# Substitutions in an antibody Fv against a thioesterase

Target, an Acidobacteriota thioesterase: MFEGIRVGIHGEKSTEVTNDLTIRTHDENLPAVLSTPAMIYLMEVAASETMHPFLPEGHISVGVEVNIRHLAATPMGDTVIAKATVIEAADNIVKFEVEAHDSRGLVGSGTHTRAALDLDRFKTGLKKRTTRW

Starting antibody Fv, heavy chain (HC) then light chain (LC), each numbered sequentially: VH: EVKLEESGAELVRPGASVTLSCAASGYTFTDFALHWVKQPPVGGLEWIGTLHPLFDKTAYNQNFKGRATLTADKSSSTAYMELRSLTSEDSAVYYCTRLPMPSLGKDSEEDMDYWGQGTSVTVSS VL: DIQMTQSPSSLSASLGGKVTITCQSSQDIEYPSGWYQHKPGKGPRLLIHYSDELQPDIPSRFSGSGSGRDYSFSISNLEPEDTATYYCLQAIFSSSTFGAGTKLELK

A model of the two together, with the target as the first chain:
């Protein structure tokens, strides 16, 4: 467990819902509302940015689990705000409660788990996966 | 049951300030934004501003920027609107409201709008 | 800021007839439009949500349609209780706006 990452630490991230964040990118006949992947991405960014200042130099975090419900549609042009709050932290694993809200209220909620890793060790593992003989 | 209970009627002098309240019950206060609307005696409904109590984030109609302040007390689930520098044009009924959030997979109650009963403000010399 | 241009400003219509009210947004607002009825001495009443979804307990003679920037609202088989002022609304966090309203009177 990294020093300073404790239950209750939180942060937020917001975005305007532009057309490229909507499900209309999949089919021009679909309504221009925030896609589930874009909402989850915003929640992941909120979580990543919340824990990053507490990581030692040379460390990153990567997502390892999302368990999220998309509860309501958010129209293009509205603002979505994600909040991530640490609810568990043990070893190198940090679990967040995540929420997303628009101008009307709560539009998504759930949990997101991130792993803190040494970047150099992570890069070494990637080389082993991609090395050909 | 969702309820928005607004404060009582106000009679105030020009140049004064007034603070209106909107006490919310029957739902999780921080799950919804609250909005304030002006109904003048003549003319149309006018949006004043929005407050999201989870984030303490506000947005205001340009006609009210600098004169209106929206706040909330999470512990009492109560939203407040302060209007300053009142003139006779501010005489109106003021509503707080929670707009519908049509659920993608959940029922009905979140799909409803809810309005306070309105607070009458009269500005007279 | 989004601007909602609502027209006409007033209508006179006959019982049993049909009226149509329009709103044009200054921006693409796909689906967030709502239509409200307002009568003196009462709070506003939501009739239609997401441009075309009728609220519970609202008669099917009320209807809405539109997409992008152009939205319309219609009342068919007009009844005396339909005398009211009608508003379109766009609500987003950065800017929420009512149209100027349409006063409907029945003759």
């Amino acid at each position: 467990m990294f020093e300073g990452i404790r239950v209750g630490i939180h942060g937020e991230k917001s975005t305007e819902v532009t057309n490229d964040l909507t499900i209309r990118t999949h089919d021009e006949n679909l309504p221009a509302v925030l896609s589930t992947p874009a909402m989850i991405y915003l929640m992941e960014v909120a979580a990543s940015e919340t824990m990053h200042p507490f990581l030692p130099e040379g460390h990153i975090s990567v997502g390892v689990e999302v368990n999220i419900r998309h509860l309501a549609a958010t129209p293009m042009g509205d603002t979505v705000i994600a909040k991530a709050t640490v609810i568990e932290a043990a070893d190198n694993i940090v679990k967040f409660e995540v929420e997303a809200h628009d101008s009307r209220g709560l539009v998504g909620s759930g949990t997101h788990t991130r792993a803190a890793l040494d970047l150099d060790r992570f890069k070494t593992g990637l080389k082993k996966r991609t090395t050909r003989w | 049951e969702v309820k928005l209970e607004e404060s009582g009627a106000e009679l105030v002098r020009p140049g004064a300030s007034v603070t209106l309240s909107c006490a919310a019950s029957g739902y999780t206060f921080t799950d919804f934004a609250l909005h304030w609307v002006k109904q003048p005696p003549v003319g149309g409904l006018e949006w004043i501003g929005t407050l999201h109590p989870l984030f303490d984030k506000t947005a205001y109609n340009q006609n009210f920027k600098g004169r209106a302040t929206l706040t909330a007390d999470k512990s009492s689930s109560t939203a407040y609107m302060e209007l300053r520098s009142l003139t006779s044009e501010d005489s109106a009924v003021y509503y707080c409201t929670r707009l519908p959030m049509p659920s993608l997979g959940k029922d009905s109650e979140e799909d409803m709008d809810y309005w306070g009963q309105g607070t009458s403000v009269t500005v007279s010399s | 800021d989004i601007q909602m241009t609502q027209s006409p400003s007033s209508l006179s219509a006959s019982l049993g007839g049909k009226v149509t009210i329009t709103c044009q947004s200054s921006q693409d607002i796909e689906y967030p439009s709502g239509w409200y009825q307002h009568k003196p001495g009462k709070g506003p009443r939501l009739l239609i949500h997401y441009s075309d979804e009728l609220q519970p307990d609202i008669p099917s003679r009320f209807s809405g349609s539109g997409s992008g920037r152009d939205y319309s609202f219609s009342i068919s088989n007009l009844e005396p209780e339909d005398t009211a002022t009608y508003y379109c609304l766009q609500a987003i966090f950065s800017s929420s706006t009512f149209g100027a309203g349409t006063k409907l009177e029945l003759k």

Every structure here is computed rather than measured, and so is every outcome: "binding" below means a model's prediction, not a laboratory result.

1. Q: Does the variant with HC D31Q + LC Y50F + LC F93D bind the target more tightly than the parent, the starting design, does?
A: No, it is predicted to bind less tightly, so the parent stays. In CDR-H1, D31 shares a backbone-to-backbone H-bond with target L106. In CDR-L2, Y50 only grazes target A73. In CDR-L3, F93 packs on target S103, while its backbone H-bonds to D78 and S103. One possible reason is that D93 puts a negative charge near target D78, but three substitutions move together and the variant's pose is uncertain.

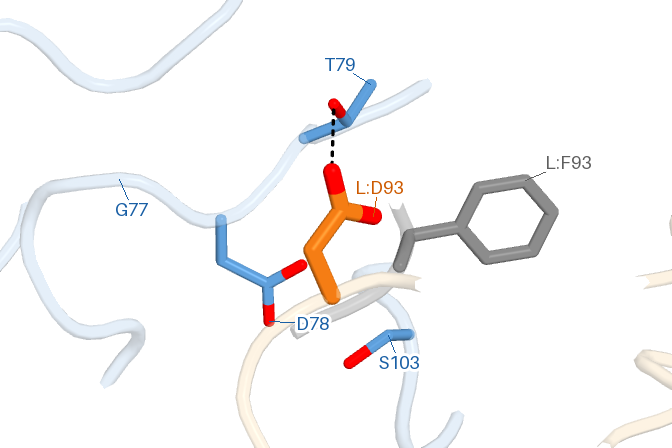
LC F93D near target G77, D78, T79 and S103, with the old side chain gray, the new one orange and the target blue. Here and below, any dashes link polar atoms that lie close in one sampled model; the text counts only contacts that most of the models share.

2. Q: Relative to the parent, is HC D31L + HC H52T + LC H49D a tighter or a looser binder of the target?
A: Looser, and by a large predicted margin; the parent is kept. H52, in CDR-H2, packs on target H101 and H-bonds to it, and T52 is a smaller side chain that may cover H101 less well. D31 sits against L106, and the framework residue H49 lies near R104. The new pose can't be relied on, and the loss can't be assigned to one substitution.

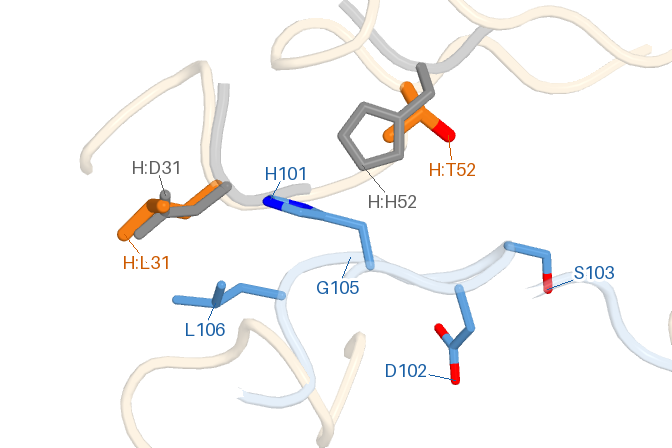
HC D31L and H52T, with the variant laid onto the earlier design's pose, near target H101, D102, S103, G105 and L106.

3. Q: Compare HC F55V with the parent: which binds the target more tightly?
A: The parent does, by prediction, and it remains in place. F55 lies in CDR-H2 and packs on target E12, I81, K83 and H101. This substitution is made alone, so the loss belongs to it. Valine is smaller and has no aromatic ring, so it probably fills this broad site less well, though its own contacts aren't modelled with confidence.

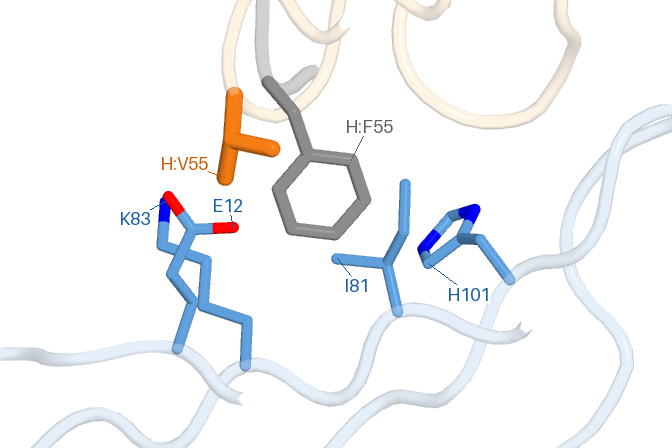
HC F55V near target E12, I81, K83 and H101.

4. Q: Is there any binding penalty from HC D31L on its own?
A: Yes, a penalty is predicted, and the parent doesn't change. D31 packs on target L106 and pairs with it backbone to backbone. Leucine might be expected to suit a leucine neighbor, yet the prediction disagrees. With no dependable pose for L31, the contacts don't explain why.

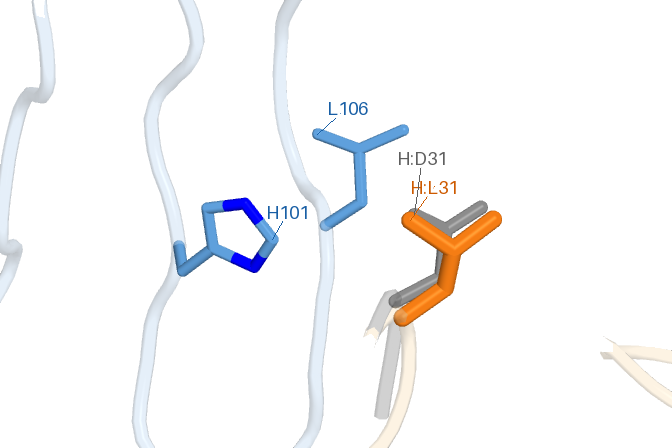
HC D31L near target H101 and L106.

5. Q: Does LC I92Y bind the target more tightly than the parent does?
A: Yes, more tightly, according to the prediction, and I92Y becomes part of the parent. In CDR-L3, I92 packs only on target D78. Y92 packs on P75, G77 and D78, and its side chain H-bonds to the backbone of M76. The likely benefit is a larger aromatic side chain that also carries a polar group.

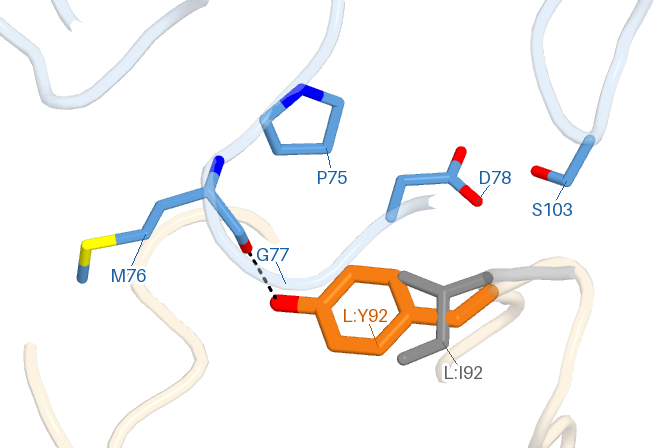
LC I92Y near target P75, M76, G77, D78 and S103.

6. Q: Relative to the parent, is HC L54F + HC F55L + LC F93K a tighter or a looser binder?
A: Looser, with a large predicted drop, so the parent holds. L54 packs on target K83 and H101, and its neighbor F55 on E12, I81, K83 and H101. F93 packs on S103 and keeps a backbone H-bond to D78. Moving the ring from position 55 to 54 may leave the F55 site poorly filled, but K93 changes at the same time and the pose is unclear.

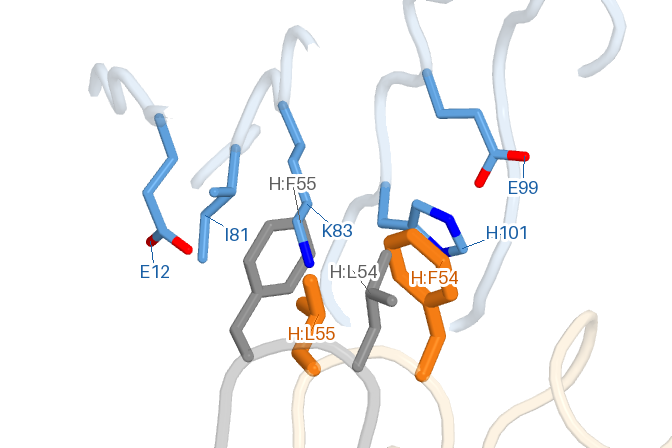
HC L54F and F55L near target E12, I81, K83, E99 and H101.

7. Q: Compare LC F93Y with the parent: which binds the target more tightly?
A: The parent, by a wide predicted margin, and it stays. Tyrosine keeps the ring of F93 and adds one hydroxyl, and nothing else is altered. F93 packs on target S103, with its backbone H-bonded to D78. The inference is that added polarity is unwelcome here, although the model gives no firm pose for Y93.

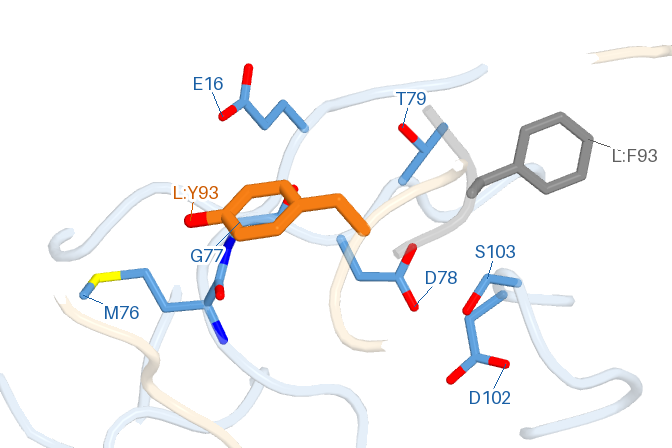
LC F93Y, laid onto the earlier design's pose, near target E16, M76, G77, D78, T79, D102 and S103.

8. Q: Any binding penalty from HC F55E + HC L104I?
A: Yes, a large one is predicted, and the parent is retained. F55 touches target E12 among others, so E55 may bring two negative charges together. L104, in CDR-H3, packs on H70, L71, A72 and A73 and pairs with L71 through the backbone. Isoleucine is a subtle change by comparison, but this step can't separate the two, and the new contacts are unresolved.

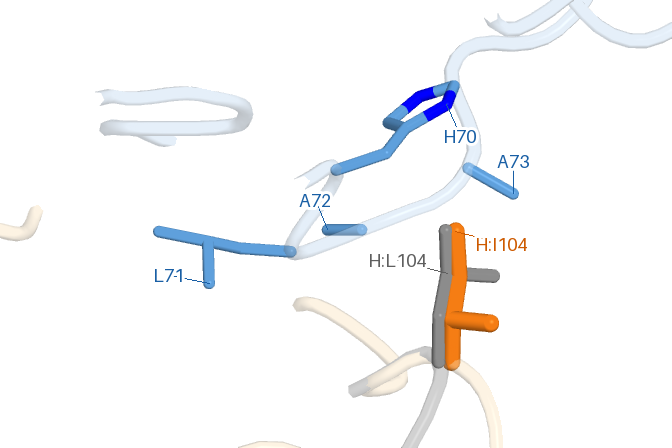
HC L104I near target H70, L71, A72 and A73.

9. Q: Does HC T50H bind the target more tightly than the parent does?
A: No, just as tightly, in the model's estimate, and the parent is left alone. T50, in CDR-H2, makes only slight contact with target S103, and H50 only slight contact with S103 and R104. Elsewhere H52 gains packing on S103 and G105, while H35 loses its H-bond to the S103 backbone. Gains and losses may simply offset each other.

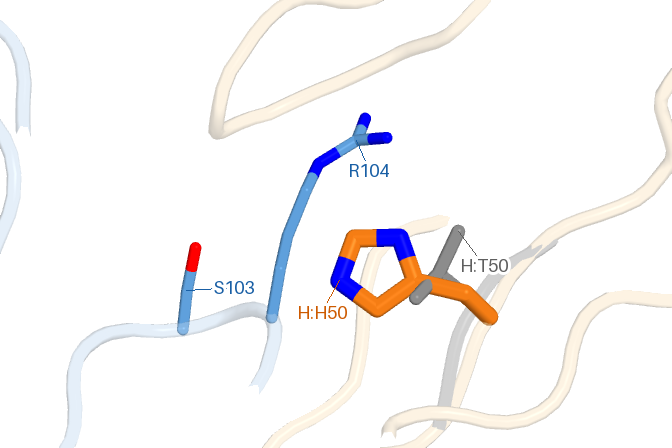
HC T50H near target S103 and R104, with the old binder laid onto the new pose.

10. Q: Relative to the parent, is HC D31S + HC M101Q a tighter or a looser binder?
A: Tighter, by prediction, and both substitutions enter the parent. S31 keeps the backbone pairing with target L106 but loses the packing. In CDR-H3, M101 packs on R104, G105 and L106. Q101 packs on A72, R104 and G105, and its side chain H-bonds to D102 and to the backbones of G105 and L106. Those polar contacts may account for the gain, though the pair isn't tested apart.

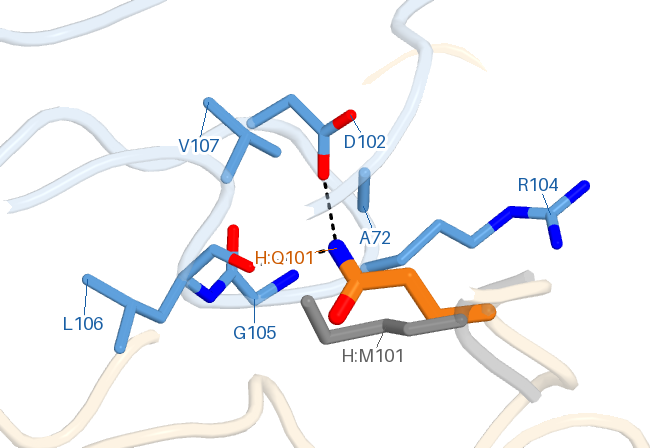
HC M101Q near target A72, D102, R104, G105, L106 and V107.

11. Q: Compare HC F55Y + HC K57D with the parent: which binds the target more tightly?
A: The parent, by a large predicted margin, and it carries on. K57, in CDR-H2, forms a salt bridge with target E12 and packs on I81. D57 reverses that charge, so attraction to E12 would probably become repulsion. F55Y is a gentler change, but its share is unknown, and neither new side chain is placed confidently.

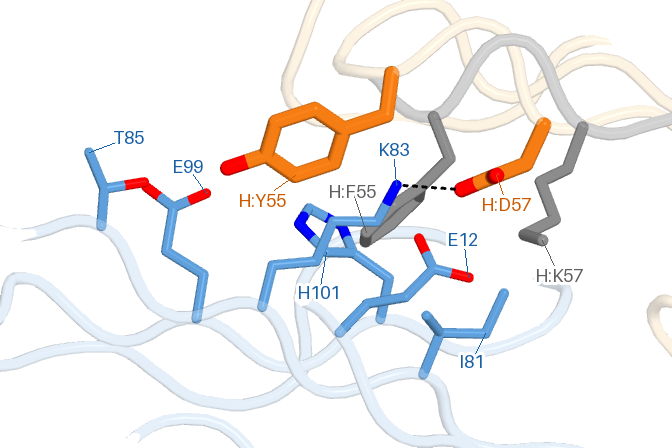
HC F55Y and K57D near target E12, I81, K83, T85, E99 and H101.

12. Q: Any binding penalty from LC Y31M?
A: None; a bonus is predicted, and M31 joins the parent. In CDR-L1, Y31 packs on target P31, V33 and P75, while M31 packs on A73 and P75. Its neighbor, LC E30, gains packing on P31 and P75. A flexible, nonpolar side chain plausibly suits this largely nonpolar patch.

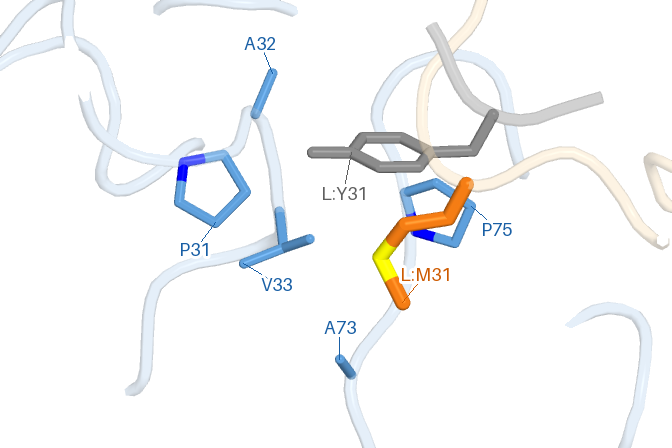
LC Y31M near target P31, A32, V33, A73 and P75.

13. Q: Does HC H52I + HC G105E bind the target more tightly than the parent does?
A: Yes, more tightly, the model predicts, and both are carried forward. I52 gives up the packing and H-bond that H52 makes with target H101, leaving only light contact. In CDR-H3, G105 has no steady contact, whereas E105 forms a salt bridge with R69. That pairing of opposite charges may drive the gain, but the two substitutions aren't separated.

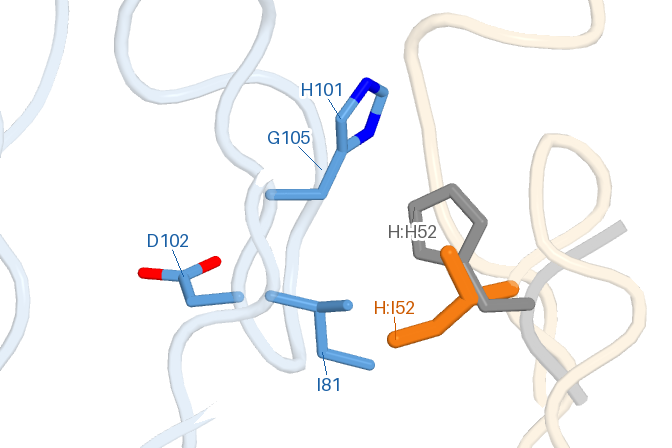
HC H52I near target I81, H101, D102 and G105.

14. Q: Relative to the parent, is LC Y50D a tighter or a looser binder?
A: Looser, and by a large predicted margin, so the parent stands. Y50 hardly meets target R104, whereas D50 forms a salt bridge with it. LC S33 also gains an H-bond to R104, while LC H49 loses one. The contacts look better on balance, so they don't explain the loss.

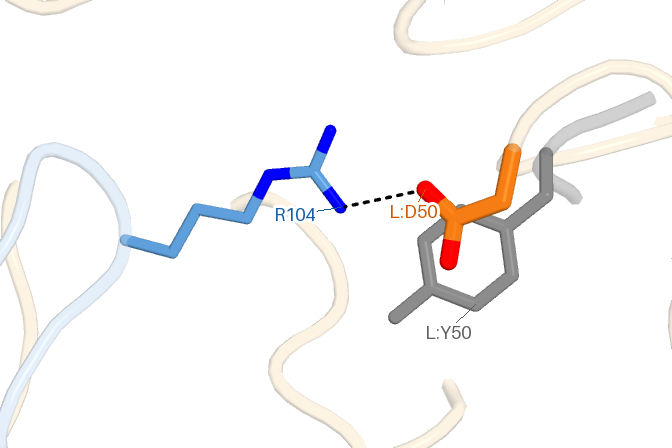
LC Y50D near target R104.

15. Q: Compare HC S31W + HC L54A + LC A91V with the parent: which binds the target more tightly?
A: The variant, by prediction, and it becomes the parent. W31 keeps the backbone pairing with target L106 and adds packing on it. A54 retains H101 but gives up K83 and E99, while F55 picks up E99. V91, in CDR-L3, touches S103 as lightly as A91 does. The large tryptophan surface may help, though no single substitution can be credited.

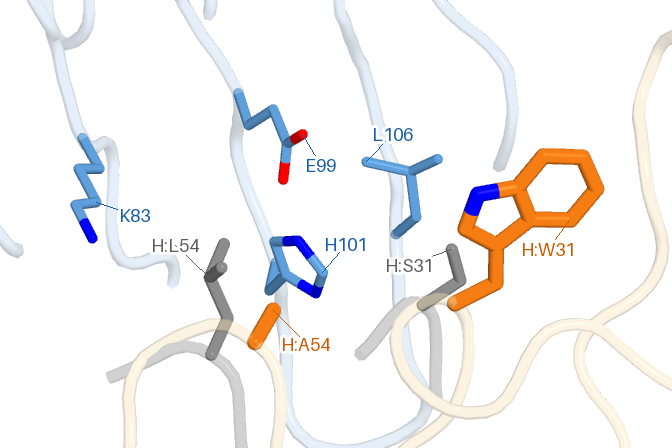
HC S31W and L54A near target K83, E99, H101 and L106.

16. Q: Any binding penalty from HC Q101S + LC F93T?
A: Yes, a large one is predicted, and the parent remains. S101 is too short to keep Q101's H-bonds to target D102 and the G105 backbone, and that may contribute. T93 holds the backbone H-bond to D78 and adds side-chain H-bonds to D78 and the S103 backbone, but loses packing on I81 and S103. The shares of the two can't be told apart.

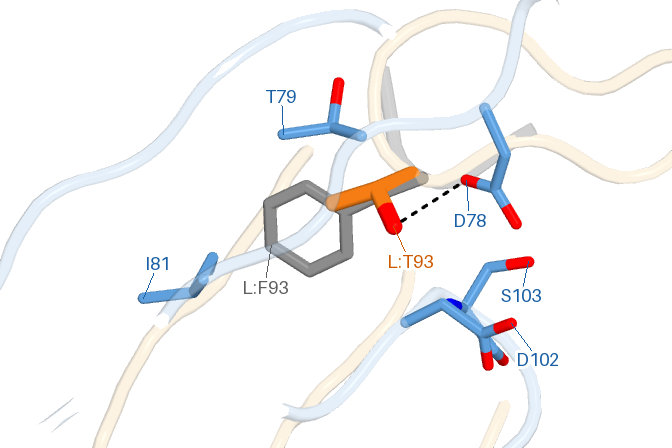
LC F93T near target D78, T79, I81, D102 and S103.

17. Q: Does HC F32L + HC S103L bind the target more tightly than the parent does?
A: No, far less tightly, by prediction, and the parent is unchanged. F32, in CDR-H1, only brushes target R104 and G105, and L32 does the same. L103, in CDR-H3, gains packing on L71. HC Q101 swaps its H-bond to D102 for one to the L106 backbone. These modest shifts don't account for so large a loss.

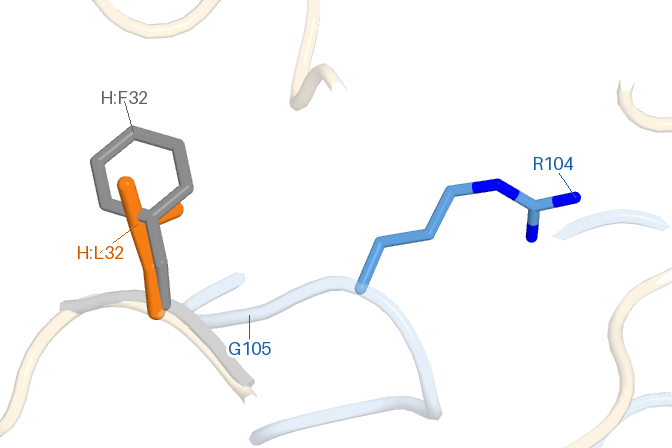
HC F32L near target R104 and G105.

The overall best is the design from step 15, predicted to bind far more tightly than the start. It carries HC D31W, H52I, L54A, M101Q and G105E, with LC Y31M, A91V and I92Y: VH: EVKLEESGAELVRPGASVTLSCAASGYTFTWFALHWVKQPPVGGLEWIGTLIPAFDKTAYNQNFKGRATLTADKSSSTAYMELRSLTSEDSAVYYCTRLPQPSLEKDSEEDMDYWGQGTSVTVSS VL: DIQMTQSPSSLSASLGGKVTITCQSSQDIEMPSGWYQHKPGKGPRLLIHYSDELQPDIPSRFSGSGSGRDYSFSISNLEPEDTATYYCLQVYFSSSTFGAGTKLELK

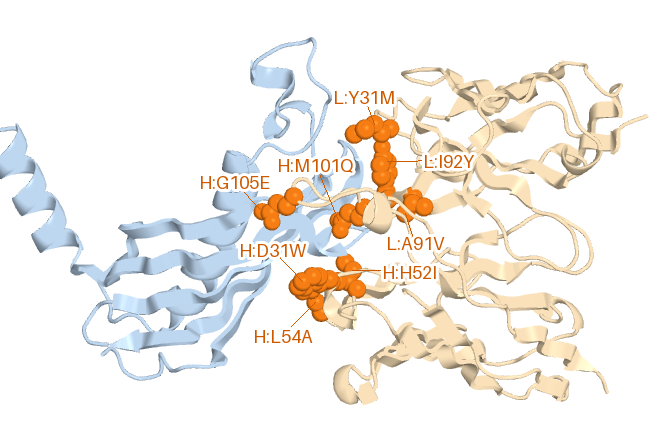
The whole final complex, with the target pale blue, the binder pale orange and the side chains that differ from the start as orange spheres.

What does this target want from a binder? The predictions favor a large, purely nonpolar ring at HC 55, against I81, K83, E99 and H101: V, L, E and Y all accompany losses, though only V is tested alone. LC 93 also favors phenylalanine. D, K, Y and T all do worse there, with Y the isolated case, so added polarity is best avoided even when it brings new H-bonds.

Tyrosine at LC 92 and methionine at LC 31 are the clearest gains, each made alone, around P75 and its neighbors. Glutamine at HC 101, reaching D102 and the G105 backbone, and glutamate at HC 105, facing R69, look favorable but arrive in company. So does tryptophan at HC 31, where leucine alone does worse. Lysine at HC 57 suits E12, and a negative charge there looks risky. LC Y50 is best kept, since D50 fails despite its salt bridge: a new contact doesn't guarantee a better predicted binder.